Editing a nanobody against archaeal translation initiation factor IF-5A

The target is translation initiation factor IF-5A from Archaea, and the binder is a 113-residue nanobody (VHH). Every structure and outcome described here comes from computation, and no binding has been measured. Residues are numbered sequentially along each chain, not by an antibody scheme.

Target sequence: MPGTTRVEVRTLKVGRYVALDDNAYKILGMSKSKPGKHGGAKARIELEDIFTGQKKSHVSPVTDSINVPMIEKGSAIITHIDGGEVHAMDNKTYETLILPLDGMSLEAGGEILWMEAMGRYKIIRDH

Starting design: QVQLQESGGGLVQAGGSLRLSCAASGNIEQIPVMGWYRQAPGKEREFVAAINHFGITNYADSVKGRFTISRDNAKNTVYLQMNSLKPEDTAVYYCASLTVGYWGQGTQVTVSS

Predicted starting complex, target first:
């Protein structure tokens, strides 16, 4: 899966990320259980899609591997907003970025913080 | 603190050219993004072009291929070269320092058919 690395499930922590089915998720919660006297420990992982906000649970043995997305963050200057899209010039790479407005009140000249995972961009709302 | 003053507007026939200048009263080297915006009568202000401090540009689709933004940091000046002008380019053109939110007073461009 492009833009990801593999780790063991046992190393995951709340606030970190996983990639499942080409989607990036933030870990909201974890619990571990051993379902029987001879079964291996399993983790139940509560997830939120970074881009859609959709929540789900994922259960996996703690010894299994899972994909973790490579997360990039940066800042950019808004040049204009068009049709629900924010156009911005990245402060480090000089690329023009297009990011969803997502109902935010933004203006040309404003500075945004952004994150990217697996080819998708969003503006970080709590920055 | 930067003050911006546009010049170079005027009346021109369709198909003609104009070059707008934006003189800054402060050092623009530290201003990462400068831009041009325009406002026609009865319309909202719209984006025309932007340039960052490394010379990378972005243009509105309606002017792409006809307008060129450039920046001369030694002269503290941003330019907008406008070629192949059309009547719909008629507007007041504003220079802006996007990162600090300063705007010029505007210069009128009128393109006659």
């Amino acid at each position: 899966m492009p833009g990801t690395t593999r780790v063991e499930v046992r190393t995951l922590k709340v606030g970190r990320y996983v990639a499942l089915d080409d989607n990036a998720y933030k870990i909201l919660g974890m619990s571990k259980s051993k379902p029987g006297k001879h079964g291996g420990a399993k983790a139940r992982i509560e997830l939120e899609d970074i881009f859609t906000g959709q929540k789900k649970s994922h259960v996996s043995p703690v010894t299994d591997s899972i994909n973790v997305p490579m997360i990039e963050k940066g800042s950019a200057i808004i040049t204009h907003i068009d049709g629900g899209e924010v156009h911005a010039m990245d402060n480090k790479t000089y690329e023009t970025l297009i990011l969803p407005l997502d109902g935010m009140s933004l203006e040309a000249g404003g500075e945004i913080l952004w994150m990217e995972a697996m080819g998708r961009y969003k503006i970080i709302r709590d920055h | 603190q930067v003050q911006l003053q546009e010049s170079g507007g005027g009346l021109v026939q369709a198909g003609g050219s104009l070059r707008l200048s934006c003189a800054a009263s402060g050092n623009i080297e530290q201003i990462p993004v400068m831009g041009w915006y325009r406002q026609a009568p009865g319309k909202e202000r719209e984006f025309v072009a932007a340039i960052n401090h490394f010379g990378i540009t972005n243009y509105a689709d309606s002017v792409k291929g006809r307008f060129t933004i450039s920046r001369d940091n030694a002269k503290n000046t941003v330019y907008l070269q406008m070629n192949s002008l059309k009547p719909e380019d008629t507007a007041v053109y504003y220079c802006a320092s996007l990162t600090v939110g300063y705007w010029g007073q505007g210069t009128q461009v009128t393109v006659s058919s």

The starting design lies against a patch made mostly of the target's β-strands, using both its framework and its CDR loops. Framework residue Tyr37 hydrogen-bonds to the backbone of target Thr79 and touches target Ala108, while Phe47, also in the framework, covers target Thr79 and His80. From CDR1, Val33 meets target Ile77. In CDR2, Ala50 rests on target Thr79, and Asn52, Phe54 and Ile56 gather around target Met89 and Tyr94. From CDR3, Leu98 contacts target Thr79 and Gly109, and Thr99 contacts target Ile77.

Each variant is made by editing the working design, meaning the best nanobody so far, and is compared with it.

1. Ile56→Arg is predicted to weaken binding to the target. The isoleucine, in CDR2, lies against target Met89 and Tyr94, whereas the arginine variant cannot be placed reliably on the target. A long, positively charged side chain may be hard to accommodate beside these largely nonpolar groups. The starting design remains the working design.

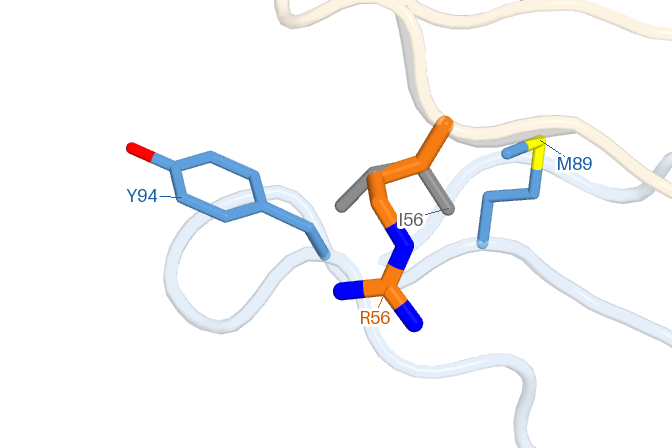
Ile56→Arg, laid onto the earlier design's pose beside target Met89 and Tyr94, with the old side chain gray, the new one orange and the target's residues blue. Each close-up shows one of several predicted models, with close polar atoms joined by dashes; the text counts only contacts that most of the models share.

2. Following Asn58→Glu, the target is expected to be bound about as well as by the working design. This CDR2 asparagine only grazes target Thr79, His80 and Thr96. The longer glutamate hydrogen-bonds to target Thr79, His80 and His87 and leans against His80. Meanwhile, binder Asn52 and Ile56 lose contact with target Met89, which may offset the polar gains. The edit is not kept.

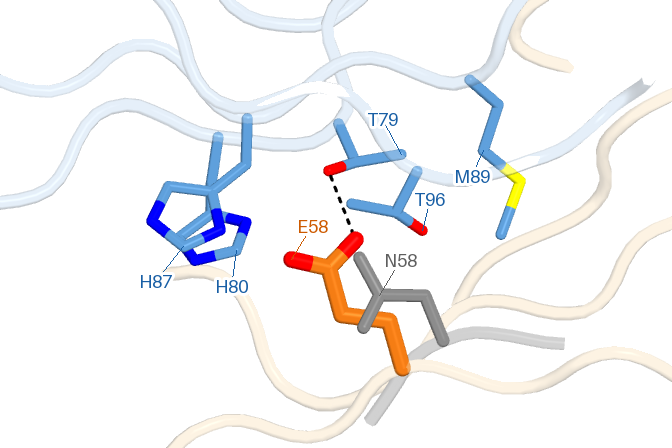
Asn58→Glu with target Thr79, His80, His87, Met89 and Thr96.

3. The modeled complex suggests that Ile56→Asn makes little difference to binding. Asparagine keeps the contact with target Tyr94 and gives up the one with Met89. Position 56 thus seems not to need a hydrophobic residue, and the trouble with arginine more likely lies in its length or charge. The working design is unchanged.

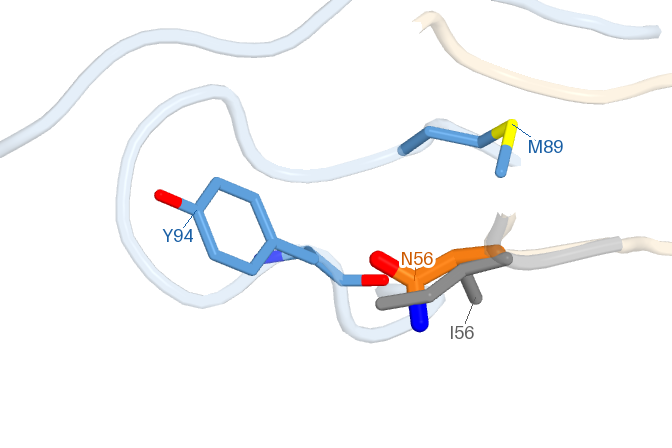
Ile56→Asn next to target Met89 and Tyr94.

4. Leu98→Ile weakens predicted binding. The CDR3 leucine rests against target Thr79 and Gly109, and with isoleucine the model finds no dependable arrangement of the complex. The two residues are isomers, but isoleucine branches closer to the backbone, so shape is the likely cause. Leucine stays.

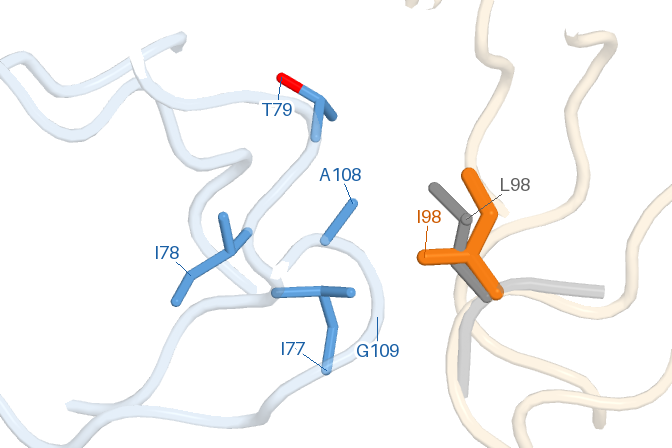
Leu98→Ile among target Ile77, Ile78, Thr79, Ala108 and Gly109.

5. Following Val33→Ile/Asn58→Glu/Gly101→Lys, the target is expected to be bound better than by the working design. In CDR1, the larger Ile33 keeps valine's contact with target Ile77 and also reaches Met89, which binder Ile56 no longer touches. Glu58 replaces a glancing contact with hydrogen bonds to target Thr79 and His87, and lies against His80. In CDR3, Gly101 has no lasting contact, but Lys101 forms a salt bridge with target Glu107 and rests on Gly109.

Added nonpolar contact and charge pairing are both plausible contributors. Glu58 alone is neutral in variant 2, and the other two edits are not tested singly, so the credit belongs to the set. All three enter the working design.

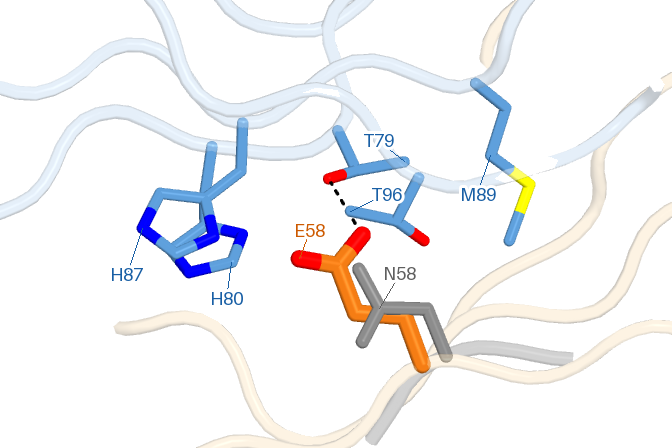
Asn58→Glu, one of this variant's edits, with target Thr79, His80, His87, Met89 and Thr96.

6. The modeled complex suggests that Pro32→Lys tightens binding. Neither residue at this CDR1 position makes a persistent contact with the target, so the contacts do not explain the gain. Proline restricts the backbone, and removing it may let the loop settle differently next to binder Ile33. Lys32 is carried forward.

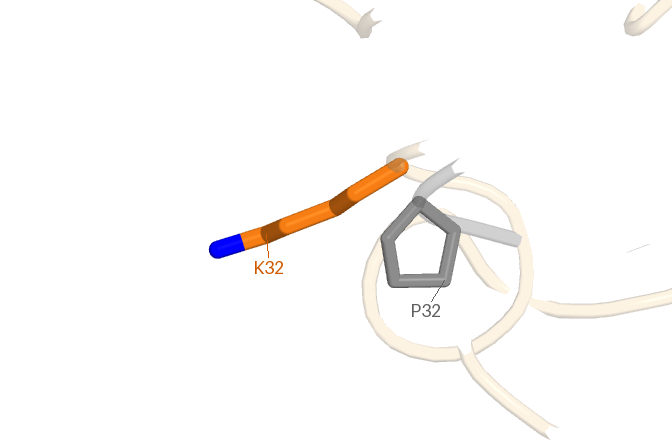
Pro32→Lys, with no target residue close enough to be drawn.

7. Phe54→Val is predicted to strengthen binding. Both side chains touch target Tyr94, so this contact does not require an aromatic ring. With valine in place, binder Ile56 gains a contact with target Glu95, which suggests that the smaller residue lets CDR2 fit more closely. Val54 joins the working design.

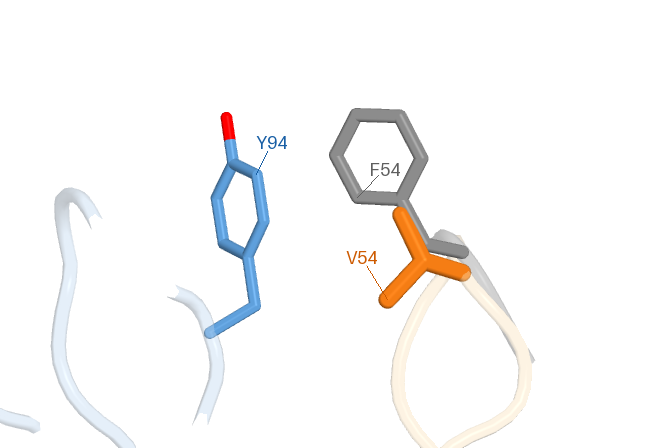
Phe54→Val beside target Tyr94.

8. Following Glu58→Asp, predicted binding stays about level with that of the working design. The shorter aspartate keeps the hydrogen bond to target His87, but loses the bond to Thr79 and the contact with His80. Together with variant 2, this suggests that these polar interactions add little net benefit, perhaps because water competes for the same groups. Glu58 is retained.

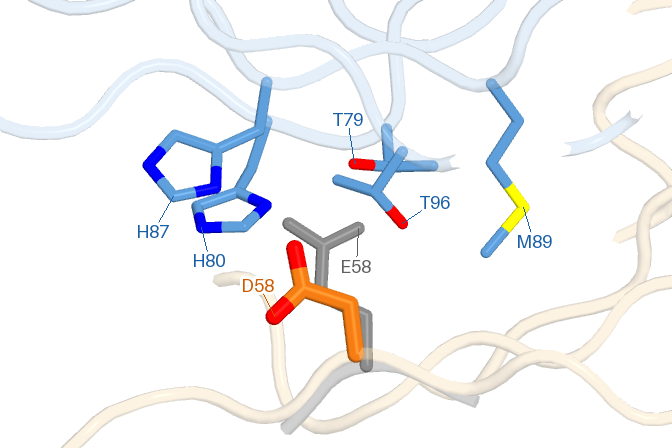
Glu58→Asp with target Thr79, His80, His87, Met89 and Thr96.

9. The modeling suggests that Ile33→Arg/His53→Ile/Leu98→Ile greatly loosens binding. In the working design, Ile33 touches target Ile77 and Met89, His53 of CDR2 touches target Tyr94, and Leu98 touches target Thr79, Ala108 and Gly109. The variant has no trustworthy placement, so its contacts cannot be read. Arginine would bring a charge to a nonpolar patch, and Ile98 is already unfavorable in variant 4, but the individual effects cannot be separated. None of the edits is kept.

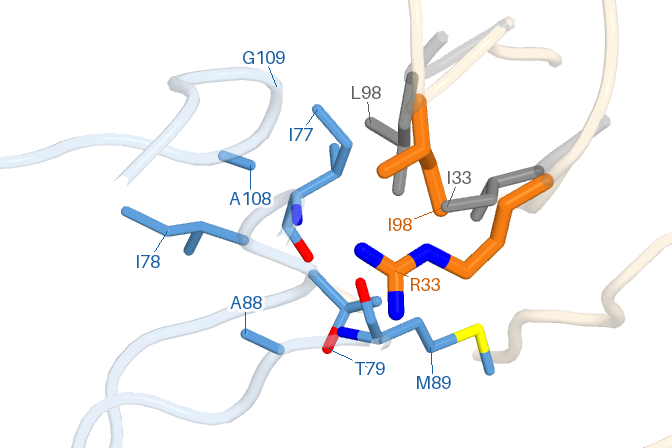
Leu98→Ile and Ile33→Arg, laid onto the earlier design's pose near target Ile77, Thr79, Met89, Ala108 and Gly109.

10. Leu98→Ile, now made alone in the current working design, is predicted to weaken binding. Where leucine sits firmly against target Thr79, Ala108 and Gly109, isoleucine only brushes Ile77, Ile78, Thr79 and Gly109. Packing is also lost between binder Ala50 and target Thr79, binder Lys101 and target Glu107, and binder Trp103 and target Ala108. Leucine's shape appears to help seat the surrounding interface, and it is retained.

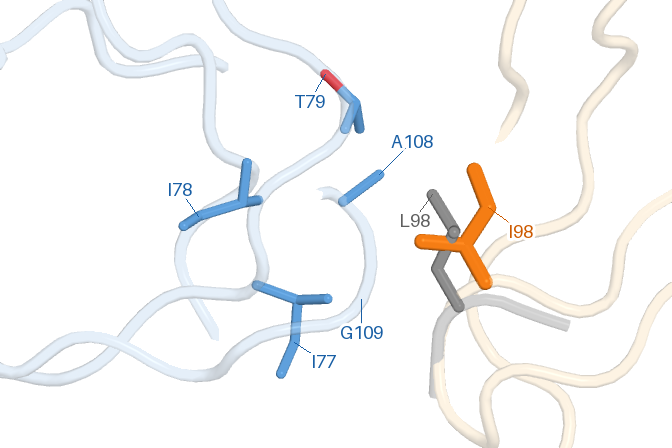
Leu98→Ile with target Ile77, Ile78, Thr79, Ala108 and Gly109.

11. Following Ile33→Arg/His53→Asn/Leu98→Arg, the target is expected to be bound far worse than by the working design. The edits replace the residues facing target Ile77 and Met89, Tyr94, and the surface around Thr79 and Gly109, and no credible complex emerges. Burying two arginines against uncharged surfaces would probably be costly, although no single edit can be blamed. The variant is set aside.

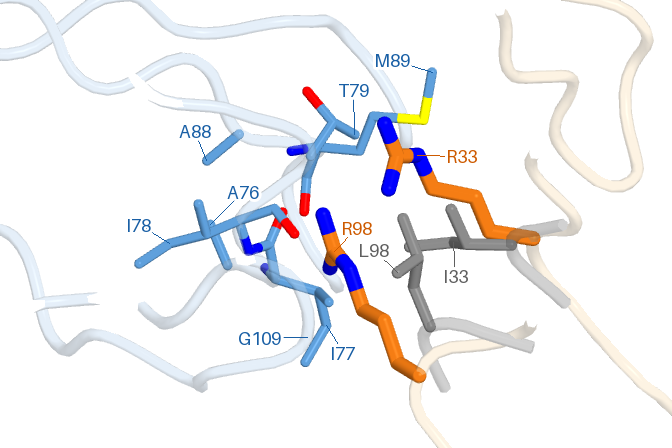
Leu98→Arg and Ile33→Arg, laid onto the earlier design's pose near target Ile77, Ile78, Thr79, Met89 and Gly109.

12. The modeled complex suggests that Asn52→Met loosens binding greatly. In the working design, this CDR2 asparagine touches target Met89 and hydrogen-bonds to the backbone of target Tyr94. Methionine touches both residues but does not make that bond. Packing also disappears between binder Ala50 and target Thr79, binder Ile56 and target Glu95, and binder Lys101 and target Glu107. The compact amide probably holds the loop in register in a way that a longer, nonpolar chain cannot. Asn52 stays.

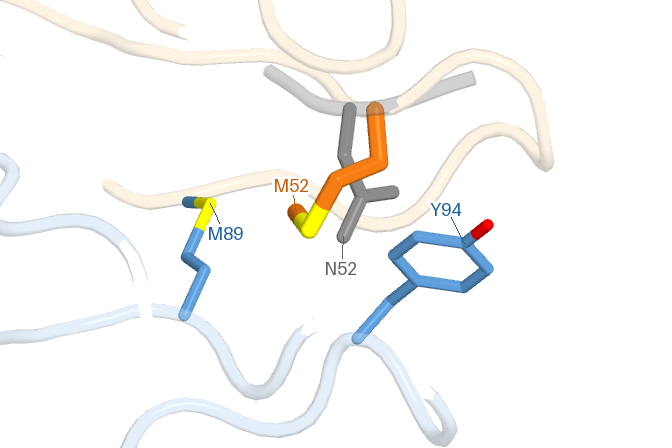
Asn52→Met beside target Met89 and Tyr94.

13. Ile33→Tyr/Ala50→Arg/Glu58→Asp is predicted to weaken binding severely, and the variant's position on the target is uncertain. Asp58 is tolerated alone in variant 8, so suspicion falls on the other two edits. Tyrosine may be too bulky for the place of Ile33 against target Ile77 and Met89, and arginine may not fit where the small Ala50 meets target Thr79. The working design stands.

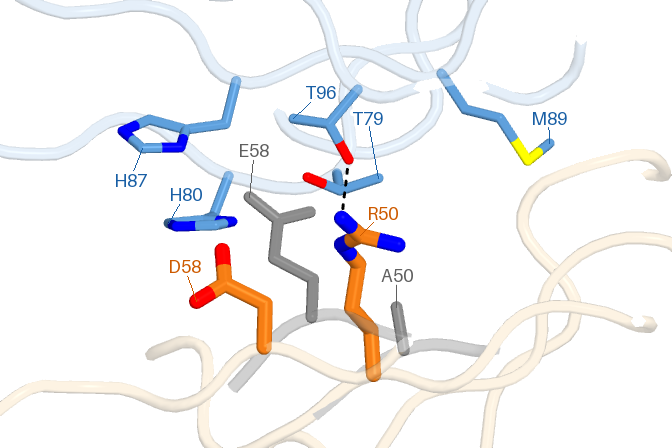
Glu58→Asp and Ala50→Arg with target Thr79, His80, His87, Met89 and Thr96.

14. Following Ile56→Lys/Glu58→Val/Leu98→His, predicted binding is far poorer than that of the working design, and the model cannot settle on a complex. Lysine replaces a residue touching target Tyr94 and Glu95, and valine cannot make the glutamate's hydrogen bonds to target Thr79 and His87. Histidine puts a polar ring where leucine meets target Thr79, Ala108 and Gly109. The changes at 56 and 98 echo earlier losses, but their shares here are unknown. All three edits are dropped.

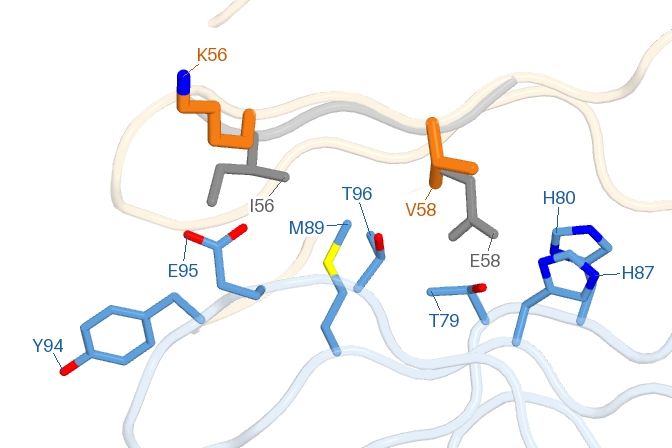
Glu58→Val and Ile56→Lys, laid onto the earlier design's pose near target Thr79, His80, His87, Tyr94 and Glu95.

15. The modeled complex suggests that Ile56→Phe leaves binding essentially unchanged. The ring contacts target Tyr94 and Glu95, just as isoleucine does. Since both asparagine and phenylalanine are tolerated, the position seems to accept uncharged residues of varied size, which makes charge the likelier problem in variant 1. Ile56 is retained.

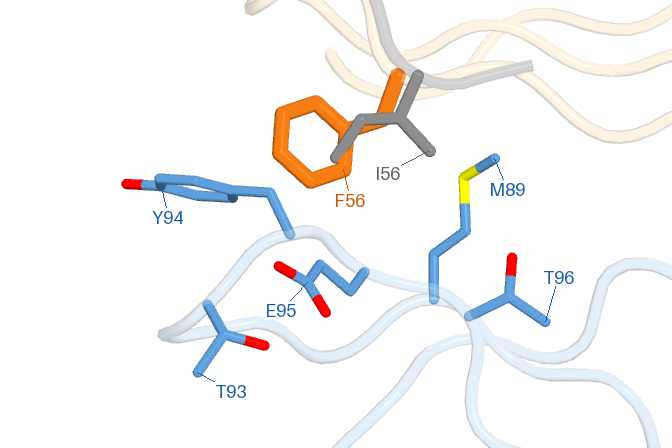
Ile56→Phe with target Met89, Thr93, Tyr94, Glu95 and Thr96.

16. Lys32→Glu leaves predicted binding about the same. Neither side chain engages the target consistently. Because the charge can be reversed without evident cost, the gain in variant 6 probably comes from removing proline and not from adding a positive charge. Lys32 stays.

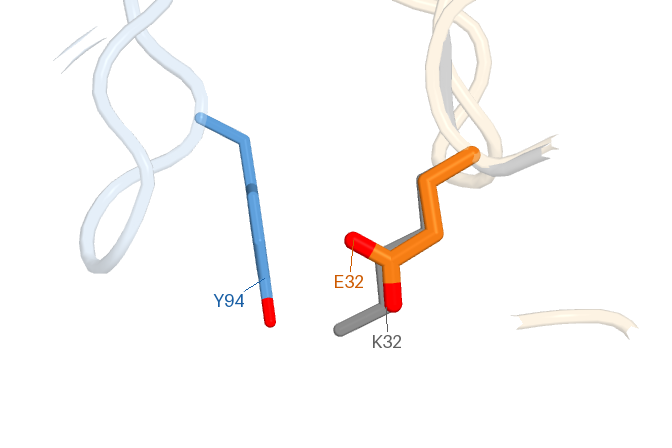
Lys32→Glu, with target Tyr94 drawn.

The best design overall is variant 7, which carries Pro32→Lys/Val33→Ile/Phe54→Val/Asn58→Glu/Gly101→Lys. It is predicted to bind far better than the starting design, although confidence in its modeled interface is only moderate.

Final design: QVQLQESGGGLVQAGGSLRLSCAASGNIEQIKIMGWYRQAPGKEREFVAAINHVGITEYADSVKGRFTISRDNAKNTVYLQMNSLKPEDTAVYYCASLTVKYWGQGTQVTVSS

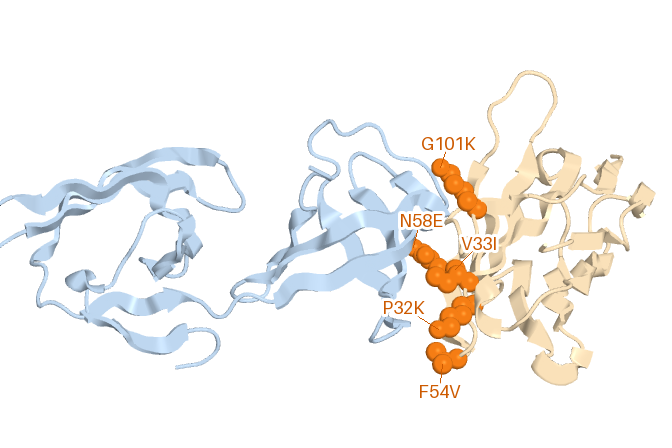
The whole final complex, with the target pale blue, the binder pale orange and the side chains that differ from the start shown as orange spheres.

Against this target, the predictions favor a close, largely uncharged fit to the strand surface around target Ile77, Thr79, Met89 and Tyr94. The clearest preferences in the binder are leucine at 98, against target Thr79, Ala108 and Gly109, and asparagine at 52, bonded to the backbone of target Tyr94. Valine is favored over phenylalanine at 54, and a residue other than proline at 32. The best design also has isoleucine at 33, spanning target Ile77 and Met89, and lysine at 101, paired with target Glu107, although both are supported only as part of a set.

Binder position 58 accepts asparagine, glutamate or aspartate near target His80 and His87, and position 56 accepts several uncharged residues. Framework Tyr37, Phe47 and Trp103 also carry contacts but are never varied, and neither is binder Asp61, which lies near the like charge of target Asp82. The predictions argue against isoleucine at 98, methionine at 52 and arginine at 56. Less directly, because the evidence comes from combined edits, they also disfavor bulky or charged side chains at 33, 50 and 98.